User: How can an antibody grip a patch where exposed hydrophobic side chains sit among aspartates? It has to cover the greasy groups without leaving the carboxylates short of water or polar partners. The target is a heavy-metal-associated domain-containing protein from Alicyclobacillus, and the binder is an antibody Fv.

Target sequence: MTTMTISTITLEGVTCANCANSVSNALHSVQGVENFDVDLFDQITTITYDDDQTSSSIIRSTIEQSNCDVH

Starting Fv: VH: EVKLQESGPGLVAPSQSLSITCTVSGFSLTSDGVNWVRQPPGKGLEWLGMISKHGNEYYNSALKSRLSISKDNSKSQVFLKMNSLQTDDTARYYCARAKLLNSVPNMDYWGQGTSVTVSS VL: DIELTQSPASLAVSLGQRATISCRASKSVTDGGISFMFWYQQKPGQPPKLLIYLGSNRYSGVPDRFWGSGSGTDFTLNIHPVEEEDAATYYCQHDFGGQITFGAGTKLEIK

Here is the predicted structure of the unmutated complex.
């Protein structure tokens, strides 16, 4: 099977530039994250990931370690 | 090629409502948001509001009670409605793309604007 | 809401010289080392064009004779050397705190 199972989650709570940088750095370290964007105006982070390599709970936990509030 | 084009009524009577449509091409409304900005003749720029790529709506606090912004992603159209028009609402109305650059939306492409005159 | 005060309201600059335009915010628009400040150029009969985003980044296609600087509450747009085509009105804009506000504009004329 050559097709990945791709999921997308939307997280709220990235409210400052330092948080945006921390979240971005943390997400770059997670294997299976395909793409993400952080919107400081909308206060939304959208993450696209491979379900076979990671999960929404791993992604949330990784972001929590960066001391940024997300939901 | 990114393009935005506004289409509006031209002339509107006082106390009536304004409806303007922004038709976009070269990008998806699920990828980038759209701002509304107006400019009275000979005056500066005034931000009216924005609808984000996620569908969240933001409004100039001074005008919020009179404004409504919505979109139809499948038709590539964004709609501005403004109620209770008065003569000082006479302006050129622009739509402009809200493109994320370094986590912040940027008004990098603008339409040519549509002229709206509020007169008896 | 954060107010933006541009100065001067107008200026006239000789070809090849430097134009400096100031924008002062009533509260800081810098957070985490990022300045939420933008500059636009508008020529008569045209929509505005984005020149500078996030304080000092030139938008694609903008010549390097335009540069933005500053942080916190005090920002400048510099144009050097000034060319004939630079005659326009320049606006600063912030998007800090969920509101977007433009300055009143600065008209640049070529002597």
């Amino acid at each position: 099977m050559t097709t990945m199972t791709i999921s997308t989650i939307t997280l709220e709570g990235v409210t400052c530039a330092n948080c945006a940088n921390s979240v971005s750095n943390a997400l770059h370290s997670v294997q299976g994250v395909e793409n993400f964007d952080v919107d400081l105006f909308d206060q939304i982070t959208t993450i696209t990931y491979d379900d076979d390599q990671t999960s929404s709970s791993i992604i949330r936990s990784t972001i929590e370690q960066s001391n940024c509030d997300v939901h | 090629e990114v393009k935005l084009q506004e289409s509006g009524p031209g002339l509107v009577a006082p106390s009536q409502s304004l409806s303007i449509t922004c038709t976009v091409s070269g990008f998806s409304l699920t990828s980038d948001g759209v701002n509304w900005v107006r400019q009275p003749p000979g005056k500066g720029l005034e931000w009216l509001g924005m609808i984000s790529k996620h569908g969240n709506e933001y409004y100039n606090s001074a005008l919020k009670s009179r404004l409504s912004i919505s979109k139809d992603n499948s038709k590539s159209q964004v709609f501005l409605k403004m109620n209770s028009l008065q003569t000082d609402d006479t302006a050129r109305y622009y739509c402009a793309r809200a493109k994320l650059l370094n986590s912040v939306p940027n008004m990098d492409y603008w339409g040519q604007g549509t002229s709206v005159t509020v007169s008896s | 809401d954060i107010e933006l005060t541009q100065s001067p309201a107008s200026l006239a600059v000789s070809l090849g010289q430097r134009a400096t335009i100031s924008c002062r915010a009533s509260k800081s628009v810098t957070d985490g080392g990022i300045s939420f400040m933008f500059w636009y150029q508008q020529k008569p009969g045209q929509p505005p064009k984005l020149l500078i985003y996030l304080g000092s980044n030139r938008y694609s296609g903008v010549p390097d004779r335009f540069w933005g600087s500053g942080s916190g509450t005090d920002f400048t747009l510099n144009i050097h050397p000034v060319e004939e085509e630079d005659a326009a009105t320049y606006y600063c804009q912030h998007d800090f705190g969920g509101q977007i506000t433009f300055g009143a504009g600065t008209k640049l004329e070529i002597k």

Expert: The site centres on the target stretch Asp37, Val38, Asp39, Leu40, Phe41 and Asp42. Binder residues are marked HC for heavy chain or LC for light chain, with sequential numbering along each chain; unmarked residues are the target's. Every structure, gain, loss and neutral result here is computed rather than measured.

User: HC Ser52 hydrogen-bonds to Asp42, and LC Asp31 to the Ala17 backbone. Would a variant with HC S52N and LC D31A be predicted to bind less well than the start?

Expert: Yes, far less well in the prediction. No reliable bound structure emerges. Alanine cannot make a side-chain hydrogen bond and asparagine may be too long, but either mutation could be responsible.

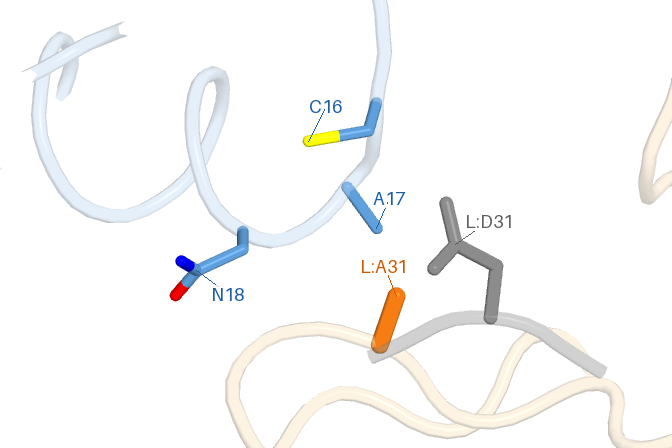
LC D31A is shown near Cys16, Ala17 and Asn18, with the old side chain gray, the new one orange and target residues blue. Each close-up shows one of several predicted models, with close polar atoms joined by dashes; the description keeps to bonds found in a majority of the models.

User: At those same positions, does HC S52R with LC D31V improve predicted recognition?

Expert: No, predicted recognition worsens, and the docking is uncertain. Arginine could in principle pair with an aspartate, but may not fit where serine does, and valine offers no polar group.

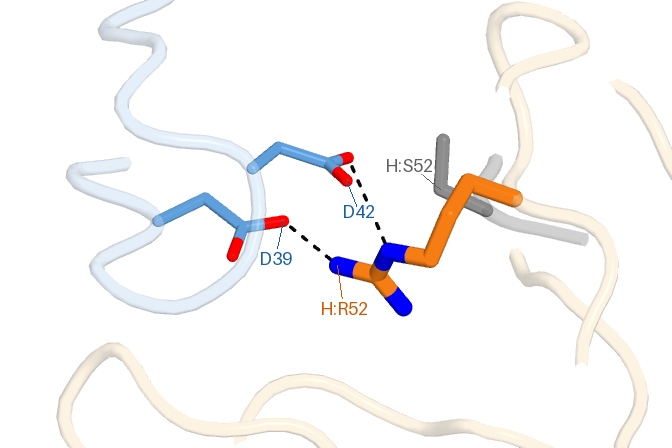
HC S52R is shown with target Asp39 and Asp42.

User: HC Leu100 rests against Asp37 and Asp39. Is HC L100Y, together with HC S52I at the Asp42 contact, likely to harm binding?

Expert: Yes, it is predicted to be very harmful. The complex is too uncertain to read, though isoleucine lacks serine's hydroxyl and both mutations add bulk.

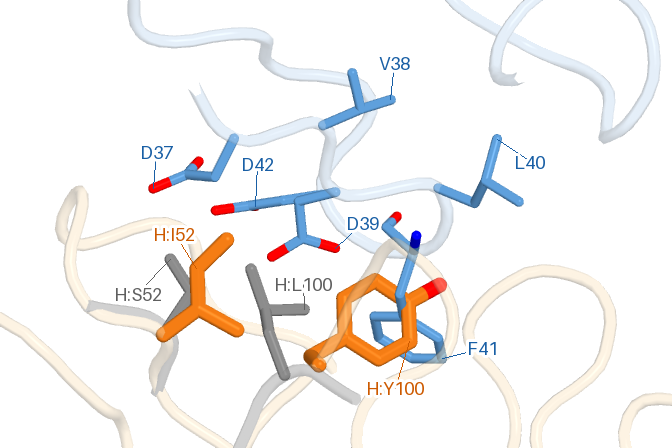
HC L100Y and HC S52I are overlaid on the earlier design's pose, along target Asp37 through Asp42.

User: HC Lys53 forms a salt bridge with Asp37, while HC Ser103 touches Val38 and Leu40 and hydrogen-bonds to their backbones. Is HC K53F with HC S103G expected to enhance or reduce affinity?

Expert: It is expected to reduce it sharply, with no dependable placement of the antibody. Removing a charge pair while making a loop more flexible is a possible cause.

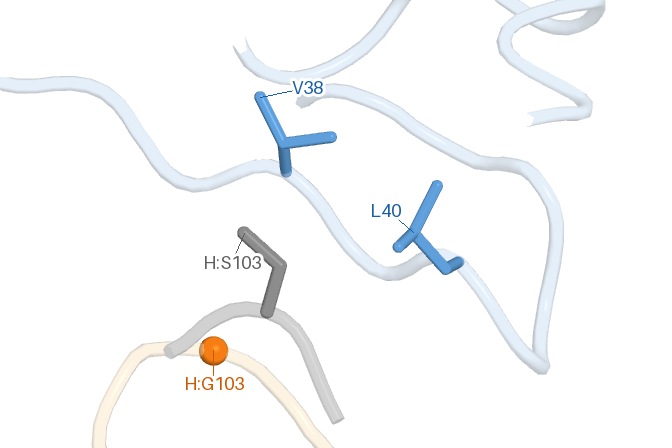
HC S103G is overlaid on the earlier design's pose, beside target Val38 and Leu40.

User: HC Tyr58 lies against Phe41 and Asp42 and hydrogen-bonds to the latter. Would HC Y58H, plus HC L100K beside Asp37 and Asp39, be expected to bind less well?

Expert: Yes, predicted binding is much weaker, so the start remains the best design so far. No trustworthy contacts explain this, though histidine may fall short of tyrosine's reach.

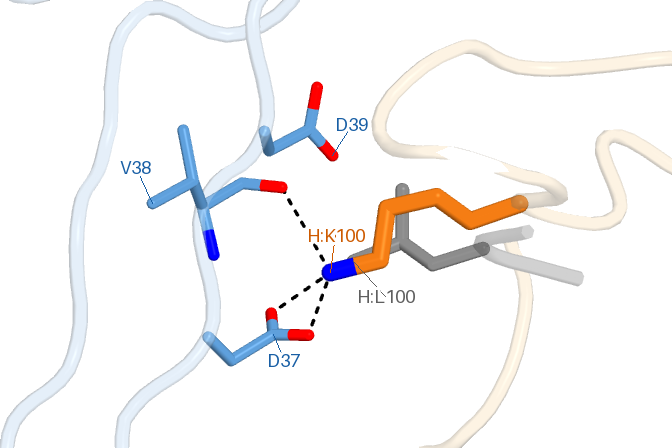
HC L100K is shown with target Asp37, Val38 and Asp39.

User: LC Gly98 only grazes Phe41. Does LC G98R confer improved recognition in the model?

Expert: Yes, modelled recognition improves, and this becomes the best design so far. The arginine hydrogen-bonds to the Phe41 backbone and lies against Phe41 and Gln43, although HC Tyr58 loses its packing against Asp42. A long side chain probably reaches surface that glycine leaves unused.

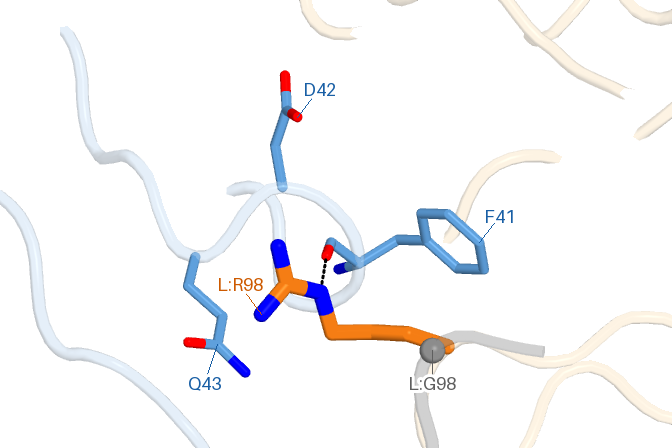
LC G98R is shown with target Phe41, Asp42 and Gln43.

User: HC Pro105 touches Phe41. Is HC P105V, with HC L100K at the Asp37 and Asp39 contact, likely to be harmful?

Expert: Yes, the predicted harm is large, and no convincing complex forms. Proline may hold this loop in shape, but the lysine could equally be at fault.

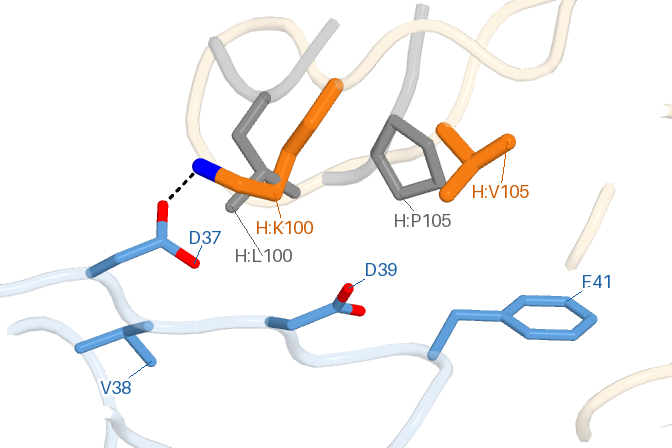
HC L100K and HC P105V are shown with target Asp37, Val38, Asp39 and Phe41.

User: LC Arg98 now contacts Phe41 and Gln43. Is LC R98Q expected to be affinity-enhancing or affinity-reducing?

Expert: It is expected to be neither, so arginine stays. Glutamine loses Gln43 but keeps the packing and backbone hydrogen bond at Phe41, and the LC Asp31 bond to Ala17 reappears. This suggests that reach and a hydrogen-bond donor matter more here than charge.

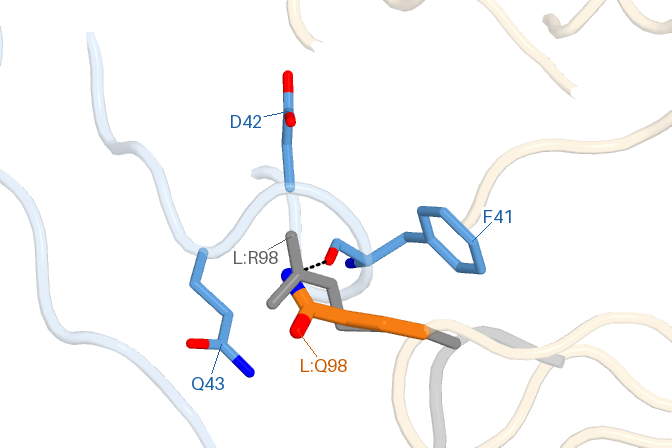
LC R98Q is shown with target Phe41, Asp42 and Gln43.

User: LC Ile100 also sits against Phe41. Would the LC I100V variant be predicted to bind less well than the best design so far?

Expert: No, it is predicted to bind about as well, and is not adopted. Valine still reaches Phe41, so the missing carbon seems dispensable. Elsewhere, LC Asp31 and LC Arg98 pick up hydrogen bonds to the Ala17 and Asp42 backbones, respectively.

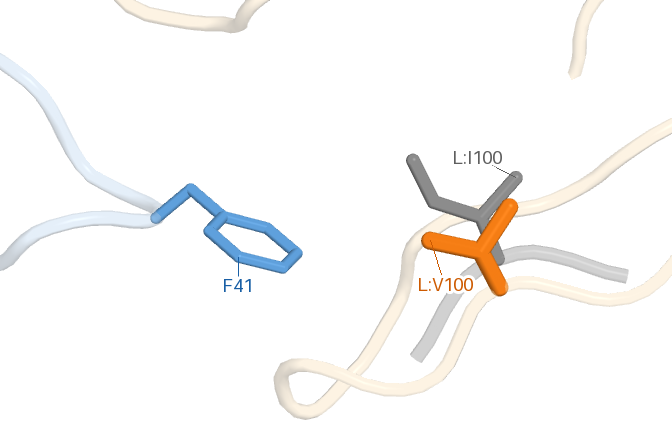
LC I100V is shown with target Phe41.

User: HC Asn56 touches and hydrogen-bonds to Asp42, and LC Asp95 lies against Phe41. Does HC N56K with LC D95E improve predicted recognition?

Expert: No, predicted recognition is essentially unaffected, and neither is kept. The lysine still touches Asp42 but bonds to its backbone, forming no salt bridge, while the glutamate scarcely meets Phe41. Both may be tolerated, or their effects may cancel.

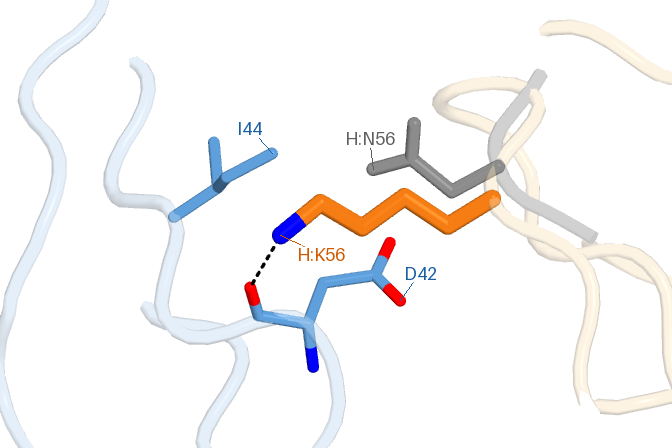
HC N56K is shown with target Asp42 and Ile44.

User: Is HC S52Y alone, replacing the serine that bonds to Asp42, likely to be harmful?

Expert: Yes, it is predicted to harm binding. Tyrosine touches Asp39 and Asp42, but its hydrogen bond goes to Asp39. HC Asn56 loses its packing against Asp42, while HC Val104 gains contact with Leu40 and LC Arg98 bonds to the Asp42 backbone. The ring probably disturbs the close polar fit around Asp42 more than the new contacts repay.

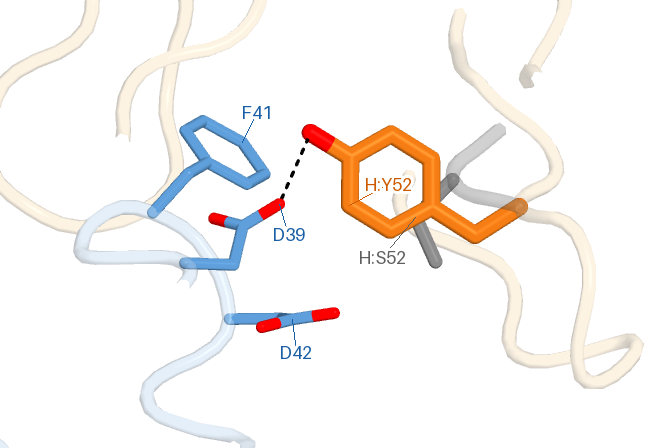
HC S52Y is shown with target Asp39, Phe41 and Asp42.

User: HC His54 currently hydrogen-bonds to Asp42 and Thr46 and touches Ile44, while HC Ser103 holds Val38 and Leu40. Is HC H54F with HC S103L expected to enhance or reduce affinity?

Expert: It is expected to enhance it, and both join LC G98R in the best design so far. Phenylalanine covers Thr10 and Ile44. Leucine still touches Val38 and Leu40 and keeps the backbone-to-backbone bond with Leu40, and HC Pro105 gains contact with Asp39. The old side-chain hydrogen bonds disappear, as do the HC Lys53 salt bridge and HC Asn56 packing against Asp42. Burying nonpolar surface plausibly outweighs those losses, though neither mutation can be credited alone.

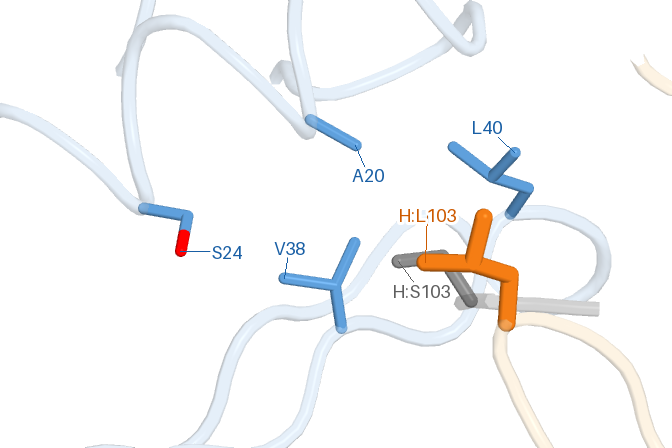
HC S103L is shown with target Ala20, Ser24, Val38 and Leu40.

User: HC F54K replaces that ring over Thr10 and Ile44, and HC L100S shortens the side chain against Asp37 and Asp39. Would this variant be expected to bind less well?

Expert: Yes, predicted binding falls steeply, and the bound arrangement is unresolved. The loss of hydrophobic covering at either position could account for it.

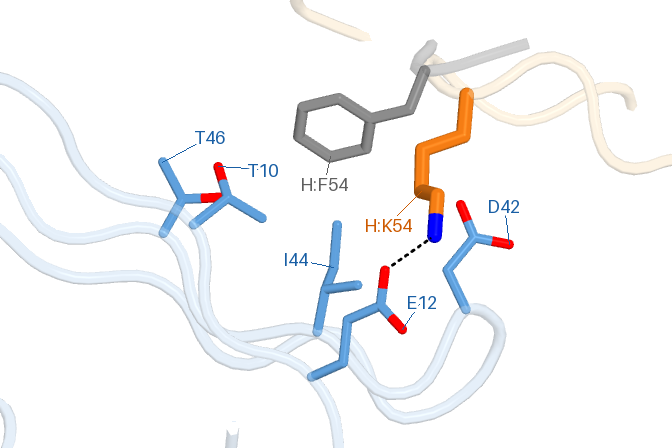
HC F54K is shown with target Thr10, Glu12, Asp42, Ile44 and Thr46.

User: Does HC Y58T, replacing the tyrosine that spans Phe41 and Asp42, improve modelled recognition?

Expert: No, modelled recognition worsens greatly, with no credible docking. Threonine has a hydroxyl too, but is presumably too short to reach Asp42 and cover Phe41.

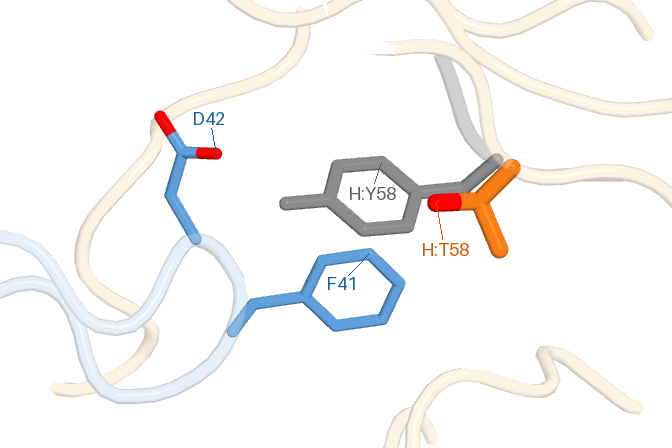
HC Y58T is overlaid on the earlier design's pose, beside target Phe41 and Asp42.

User: HC Leu100 touches Asp37 and Asp39, and HC Pro105 touches Asp39 and Phe41. Is HC L100K with HC P105W likely to be harmful?

Expert: Yes, it is predicted to be very harmful. Yet lysine forms a salt bridge with Asp37, bonds to the Val38 backbone and touches Asp39. Tryptophan touches and hydrogen-bonds to Asp39, and HC Leu103 reaches Ala20. These gains do not explain the result. Possible costs are the lost proline contact with Phe41, an altered loop shape and stripping water from charged groups.

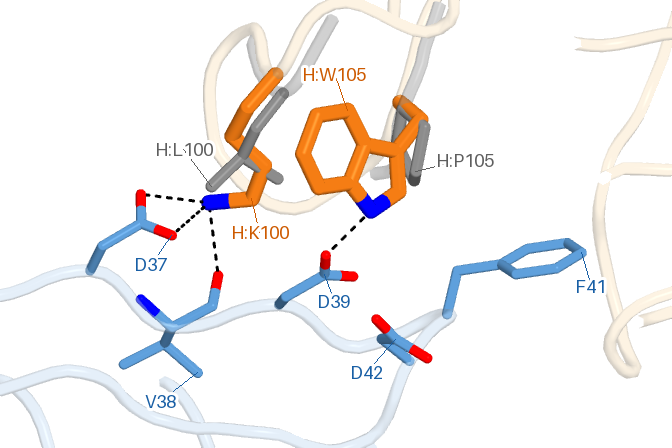
HC L100K and HC P105W are shown with target Asp37, Val38, Asp39, Phe41 and Asp42.

User: HC Asn56 still hydrogen-bonds to Asp42, and LC Asp95 sits against Phe41. Is HC N56H with LC D95I expected to enhance or reduce affinity?

Expert: It is expected to enhance it, and both are carried forward. Histidine keeps the Asp42 hydrogen bond and adds packing against Asp42 and Ile44. Isoleucine meets Phe41, while LC Ile100 loses touch with that ring and HC Pro105 with Asp39. A hydrocarbon probably suits Phe41 better than a carboxylate does, but the gain could come from either mutation.

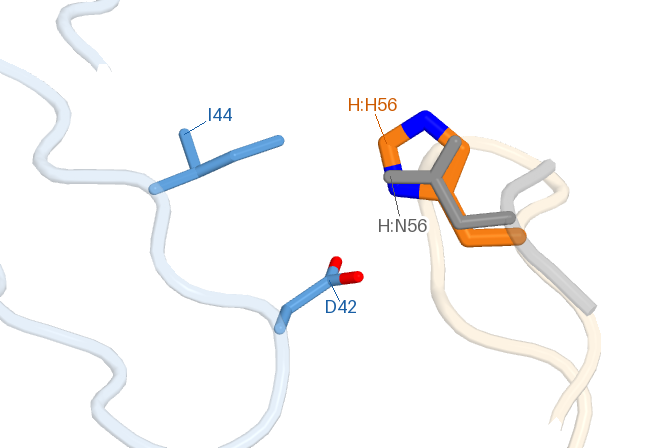
HC N56H is shown with target Asp42 and Ile44.

User: HC Tyr58 lies against Phe41 and Asp42 and bonds to Asp42. Would the HC Y58R variant be predicted to bind less well?

Expert: Yes, far less well by prediction. Arginine touches Phe41 but loses Asp42 despite their opposite charges. LC Arg98 also stops packing against Phe41, although LC Ile100 regains it and HC Leu103 reaches Ala20. Tyrosine's rigid ring and hydroxyl seem to serve both target residues in a way that arginine does not.

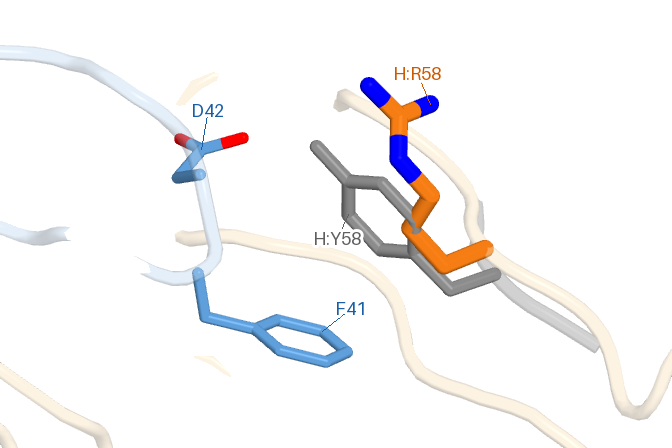
HC Y58R is shown with target Phe41 and Asp42.

User: Which design is best overall?

Expert: It carries HC H54F, HC N56H, HC S103L, LC D95I and LC G98R. It is predicted to bind far better than the start, with moderate confidence in the modelled interface.

Final Fv: VH: EVKLQESGPGLVAPSQSLSITCTVSGFSLTSDGVNWVRQPPGKGLEWLGMISKFGHEYYNSALKSRLSISKDNSKSQVFLKMNSLQTDDTARYYCARAKLLNLVPNMDYWGQGTSVTVSS VL: DIELTQSPASLAVSLGQRATISCRASKSVTDGGISFMFWYQQKPGQPPKLLIYLGSNRYSGVPDRFWGSGSGTDFTLNIHPVEEEDAATYYCQHIFGRQITFGAGTKLEIK

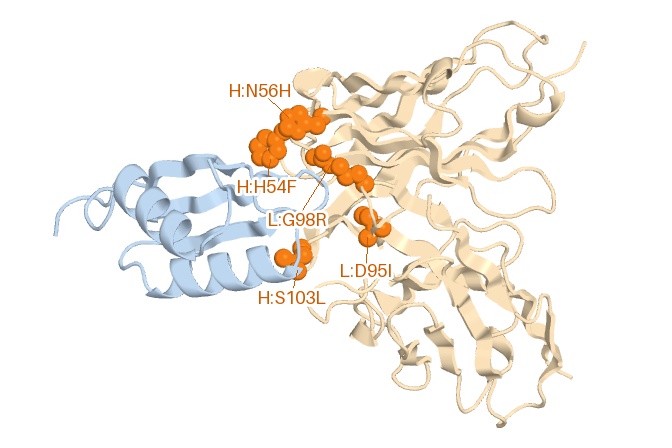
The whole final complex is shown with the target pale blue, the binder pale orange and side chains that differ from the start as orange spheres.

User: What does this target want from a binder?

Expert: The predictions favor a largely nonpolar enclosure for Phe41, formed by HC Trp47, HC Met50, HC Tyr58, HC Pro105 and LC Ile95. A long hydrogen-bond donor at LC position 98, arginine or glutamine, reaches that residue's backbone. For Asp42, they favor well-placed polar partners: small HC Ser52, HC His56 and the hydroxyl of HC Tyr58.

Around this centre, they favor hydrophobic side chains, with HC Phe54 over Thr10 and Ile44, HC Leu103 along Val38 and Leu40, and HC Leu100 across Asp37 to Asp39. Those preferences, like the ones at HC positions 56 and 105 and LC position 95, rest on paired mutations. LC Phe36 also covers Leu40, while LC Asp31 and LC Ile34 meet Ala17.

The predictions argue against enlarging HC Ser52 or replacing HC Tyr58 and, less directly, against replacing HC Leu100 or HC Pro105. They also discourage adding positive charge simply because the site is acidic, since no variant with a new heavy-chain lysine or arginine improves predicted binding.